# Designing a minibinder for a Sphingobacteriaceae acetyltransferase

The target is an acetyltransferase from Sphingobacteriaceae, possibly a single domain of it. The site is an exposed strand flanked by loops and charged helical residues.

Target sequence: MLSIFFSSPSETEKKNTLRLGPNATIDNTTFGEHVSIGKNCYLYNSKIGSYTYLSQGVSIMNTELGKFCSIAQNVLIGGGMHPSKTFVSTSPVFYSLSKQCGTTFSDSNYFREMGKTTIGNDVWIGANVVVFDDVIIGDGAIIGAGSIVTKDVQPYSIVFGSPAKHTRFRFDGDEIKFLQKLEWWNKDEEWLKLNYKDFHQIKLFKKKYNAEDNS

Starting binder, 66 residues: DFFRRINPNFSLRVRGDRLYVQNGEILDIFYTGDYRRLLRNVREQYSGRQPRDIERFLRDWRRAQQ

The binder's fourth strand pairs with the target's Leu18 and Leu20, while its first helix meets the target's Thr17, Glu33, Glu189 and Lys193. Every structure and every gain, loss or tie described here is computed, not measured. Residues belong to the binder unless assigned to the target.

## 1. Glu25Asp, Leu39Met and Asn41His

What happens when a loop acid is shortened and two first-helix residues change?

Result: The modelled interaction gets weaker, so the starting design remains the running best. Glu25 rests on target Pro22, Asn41 hydrogen-bonds to target Thr17, and Leu39 has no lasting contact. The mutant cannot be placed reliably, leaving the cause open.

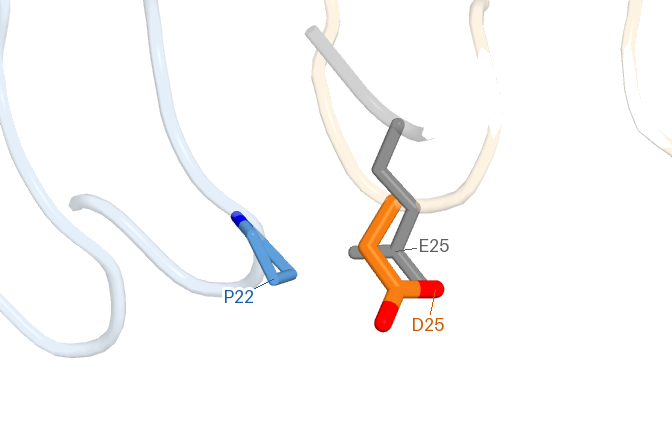
Glu25Asp near target Pro22, with the old side chain gray, the new one orange and the target blue. Each close-up shows one of several predicted models, with close polar atoms joined by dashes; only those that persist from model to model count as bonds in the text.

## 2. Arg36Glu, Arg37Lys and Glu44Asp

How does the first helix take one charge reversal and two charge-preserving substitutions?

Result: The modelled interaction gets stronger, and all three are kept. Lys37 retains the salt bridge to target Glu33 but loses the one to target Glu189. Asp44 lets go of target Lys193, Leu27 leaves target Leu2, and position 36 has no regular partner either way. These contacts do not explain the gain.

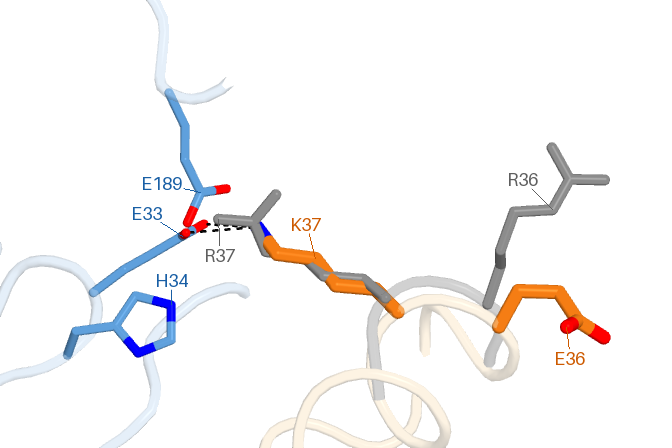
Arg37Lys and Arg36Glu with target Glu33, His34 and Glu189.

## 3. Gln22Thr and Asp28Asn

What if the third strand gains a threonine and a fourth-strand acid becomes an amide?

Result: A much weaker modelled interaction rules this pair out. Gln22 only grazes target Leu2, whereas Asp28 lies against target Arg19 and forms a salt bridge with it. The mutant's placement is uncertain, but losing that charge pair is a plausible cause.

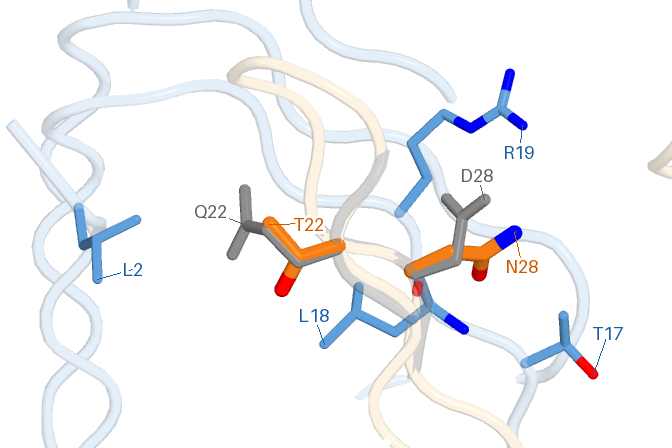
Asp28Asn and Gln22Thr, overlaid on the earlier pose, with target Leu2, Thr17, Leu18 and Arg19.

## 4. Arg18Tyr and Gln45Met

Do less polar side chains suit the third strand and first helix?

Result: The modelled interaction strengthens, giving a new running best. Arg18 lies against target Glu13 and Lys14 and hydrogen-bonds to the former's backbone; Tyr18 both packs against target Lys14 and bonds to its backbone. Gln45 only brushes target Thr17 and Arg19, while Met45 settles onto that threonine, whose methyl group suits a nonpolar neighbour. Either substitution could supply the gain.

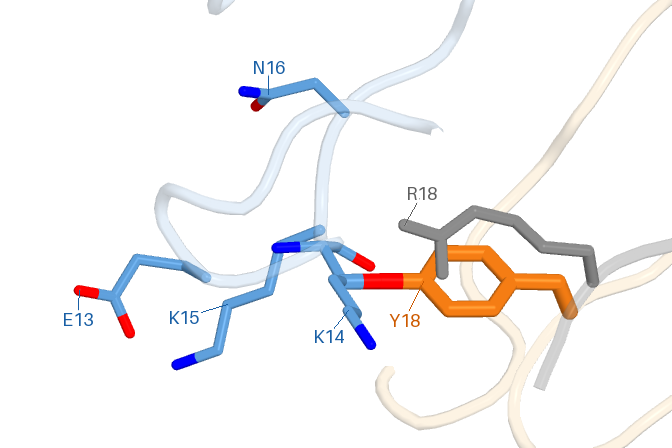
Arg18Tyr with target Glu13, Lys14, Lys15 and Asn16.

## 5. Tyr18Phe, Glu25Met and Phe30Tyr

What follows when one strand loses a hydroxyl, another gains one, and the loop takes methionine?

Result: The modelled interaction gets far weaker, and none is kept. The substitutions alter the residues meeting target Lys14, Pro22 and Thr17, respectively. Phenylalanine may forfeit Tyr18's hydrogen bond, but no dependable structure confirms this.

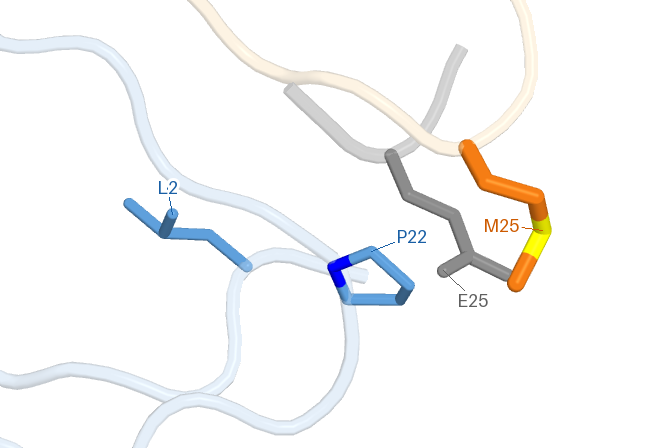
Glu25Met with target Leu2 and Pro22.

## 6. Asp44Glu and Arg49Glu

Does it matter if a first-helix acid lengthens and a second-helix charge reverses?

Result: The modelled interaction is essentially unchanged, so the running best stands. In that design Asp44 now reaches target Lys193, and Glu44 makes the same salt bridge, suggesting either length serves. Neither residue at position 49 engages the target consistently.

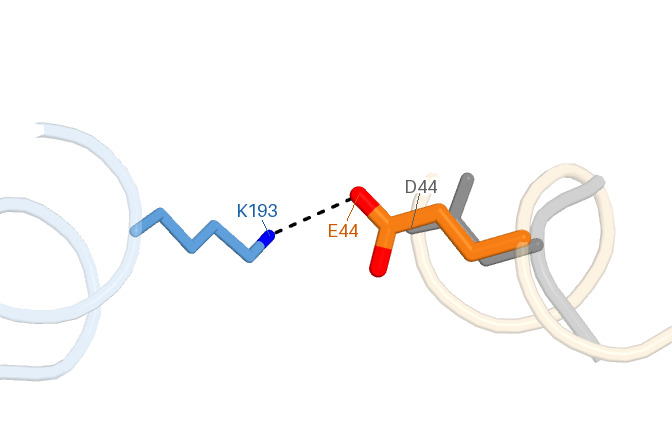
Asp44Glu beside target Lys193.

## 7. Tyr18Trp and Tyr20Val

How does the third strand fare with one side chain enlarged and another trimmed?

Result: The modelled interaction weakens sharply, and both tyrosines stay. Tyr20 only skims target Phe6, while Tyr18 fits against target Lys14. Bulkier tryptophan might spoil that fit, although the mutant's position is unresolved and valine could also be responsible.

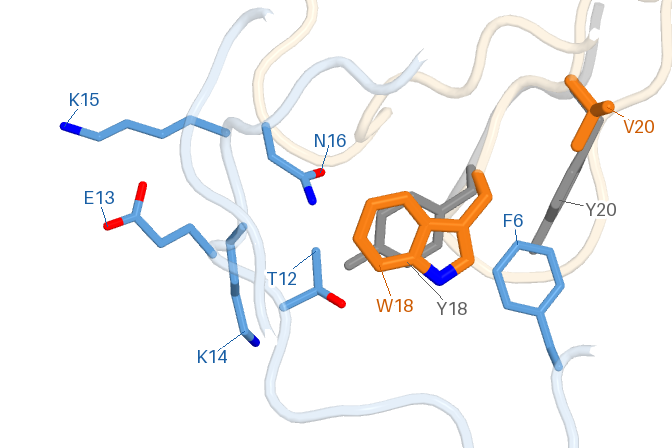
Tyr18Trp and Tyr20Val with target Phe6 and Thr12 through Asn16.

## 8. Asn41Tyr

What does an aromatic ring do in place of this small helix amide?

Result: It makes the modelled interaction weaker and is dropped. Asn41 hydrogen-bonds to target Thr17 and His34. Tyr41 leans on both and bonds to target Glu33 instead. The added packing apparently fails to repay the loss of the original hydrogen bonds.

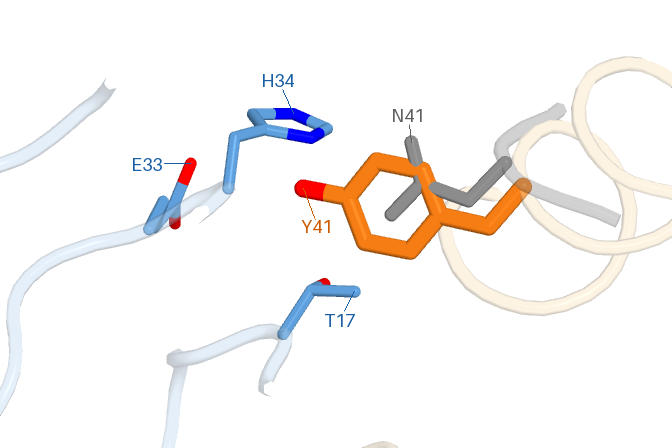
Asn41Tyr with target Thr17, Glu33 and His34.

## 9. Phe3Tyr, Asn41Asp and Pro51Leu

What about an acid at position 41, alongside substitutions in the first strand and second helix?

Result: With a stronger modelled interaction, this mutant becomes the running best. Asp41 preserves the hydrogen bonds to target Thr17 and His34 and adds packing against the histidine, despite the like charge of target Glu33 nearby. A carboxylate may accept those bonds more strongly. Positions 3 and 51 make no lasting contact before or after, but could contribute indirectly.

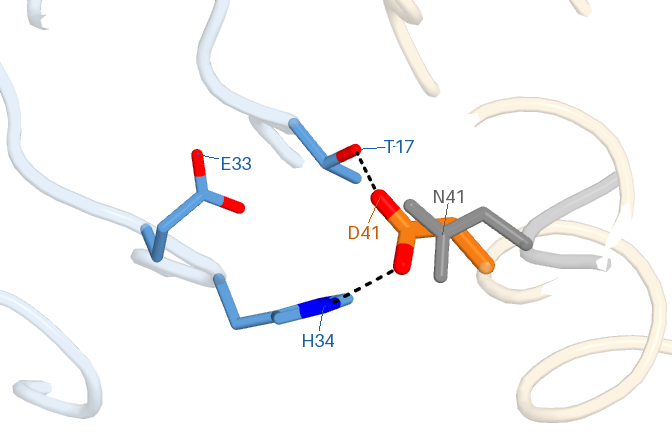
Asn41Asp with target Thr17, Glu33 and His34.

## 10. Asp41His and Met45Gln

What if the first helix takes a histidine and regains its original glutamine?

Result: The modelled interaction becomes much weaker, and the mutant is discarded. Asp41 and Met45, one turn apart, both meet target Thr17. A larger ring and a more polar neighbour could disturb that patch, though the new contacts cannot be determined.

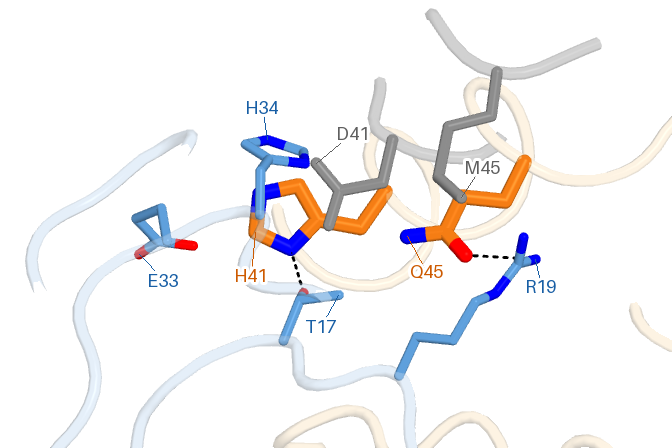
Asp41His and Met45Gln with target Thr17, Arg19, Glu33 and His34.

## 11. Lys37Arg, Asp41His and Met45Gln

Does the same pair behave differently with arginine restored at position 37?

Result: Again the modelled interaction is far weaker than that of the running best, which stays. Lys37 bonds to the backbone of target Lys15 and pairs with target Glu33. Arginine keeps the positive charge, yet no convincing complex emerges.

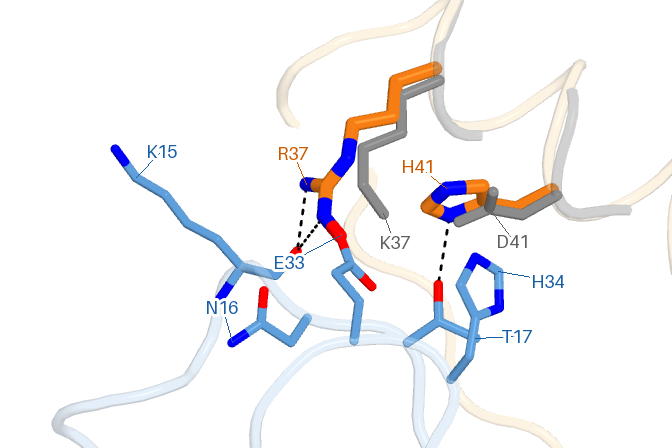
Asp41His and Lys37Arg with target Lys15, Thr17, Glu33 and His34.

## 12. Lys37Arg, Asp41His and Met45Arg

And if position 45 takes arginine in that combination?

Result: The modelled interaction weakens greatly here too, so nothing carries forward. Arginine puts a charge where Met45 offers target Thr17 a nonpolar surface, and the mutant has no trustworthy placement. His41 is a suspect shared with the previous two mutants, but so is the loss of Met45.

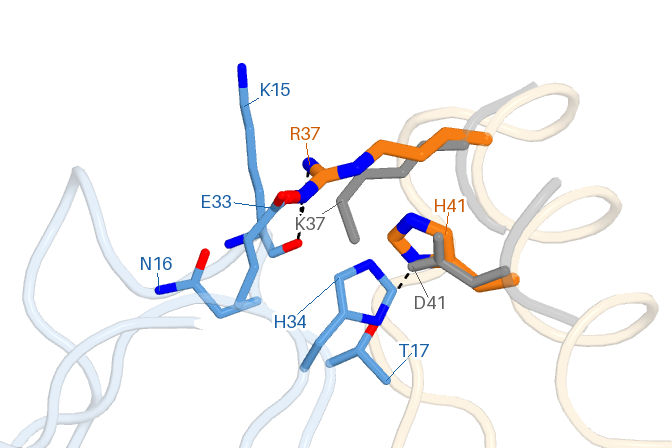
Asp41His and Lys37Arg near target Lys15, Asn16, Thr17, Glu33 and His34.

## 13. Glu25Tyr and Tyr31Asn

What comes of adding a ring to the loop and removing one from the fourth strand?

Result: A far weaker modelled interaction leaves the running best in place. Tyr25 still touches target Pro22, and Asn31 still touches target Lys15, so the partners alone do not explain the drop. Asparagine may cover less of the lysine's hydrocarbon chain than tyrosine does.

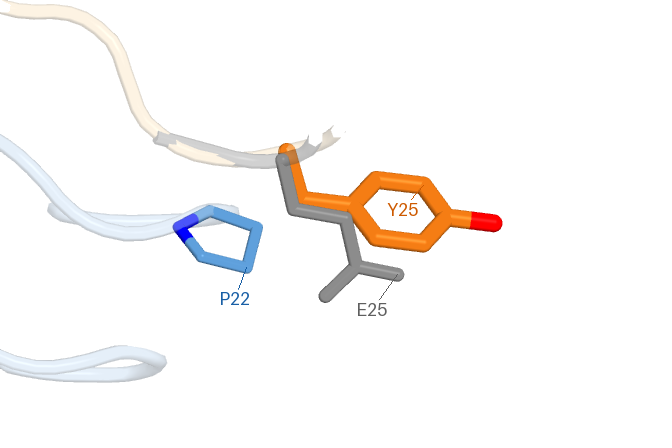
Glu25Tyr beside target Pro22.

## 14. Thr32Val

Does exchanging a hydroxyl for a methyl just after the fourth strand make a difference?

Result: The modelled interaction gets stronger, and Val32 joins the running best. Neither side chain holds a target contact from this loop. The benefit belongs to this substitution and is presumably indirect, perhaps through the loop's shape.

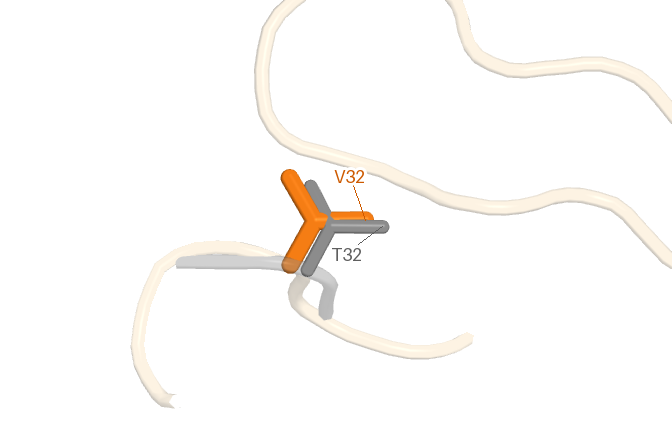
Thr32Val, with no target residue near enough to draw.

## 15. Asp28Gln and Phe30Leu

How does the fourth strand respond to giving up a charge and a ring?

Result: The modelled interaction is much weaker, and both are rejected. Glutamine cannot reproduce Asp28's salt bridge to target Arg19, and leucine lacks the flat ring with which Phe30 can meet target Thr17. With the mutant's placement unsettled, either loss could matter.

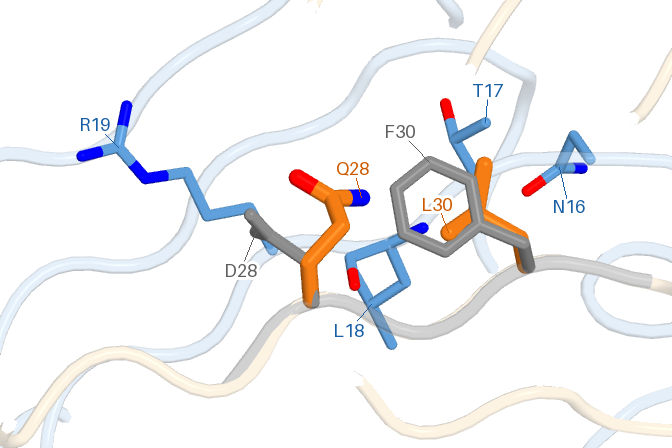
Asp28Gln and Phe30Leu with target Asn16 through Arg19.

## 16. Glu25Leu and Met45Ser

What if the loop turns more hydrophobic while helix position 45 becomes small and polar?

Result: The pair greatly weakens the modelled interaction and is not adopted. Serine may be too short to replace Met45 against target Thr17, and leucine removes the charge beside target Pro22. No reliable structure distinguishes these possibilities.

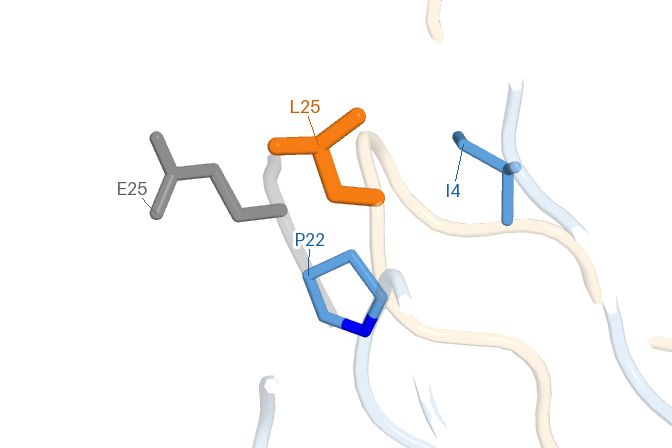
Glu25Leu with target Ile4 and Pro22.

## The final design and the target's preferences

The overall best is mutant 14, with a confidently predicted interface and a far stronger modelled interaction than the start. It carries Phe3Tyr, Arg18Tyr, Thr32Val, Arg36Glu, Arg37Lys, Asn41Asp, Glu44Asp, Gln45Met and Pro51Leu.

Final sequence: DFYRRINPNFSLRVRGDYLYVQNGEILDIFYVGDYEKLLRDVRDMYSGRQLRDIERFLRDWRRAQQ

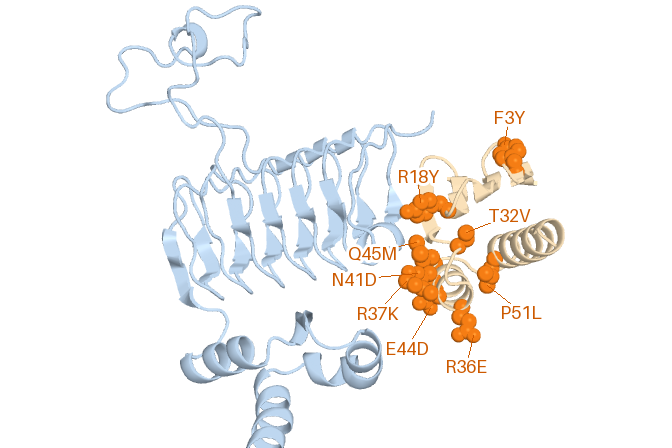
The final complex, with the target pale blue, the binder pale orange and side chains that differ from the start as orange spheres.

The predictions favor a strand whose Leu27 and Ile29 make backbone hydrogen bonds with target Leu20 and Leu18. Along it, Ile26 and an acid at 28 meet target Arg19, while aromatics at 30 and 31 cover target Thr17 and Lys15. Nearby, they favor tyrosine at 18 against target Lys14, glutamate at 25 against target Pro22, and valine at 32.

On the helix, the favored set is lysine at 37 for target Glu33, a small hydrogen-bond acceptor such as aspartate at 41 for target Thr17 and His34, and methionine at 45 for target Thr17. Either acid appears acceptable at 44.

The predictions argue against tyrosine at 41. They also discourage histidine there, neutralizing Asp28, and replacing Tyr18, Glu25 or Met45, although these warnings come only from mutants with several substitutions.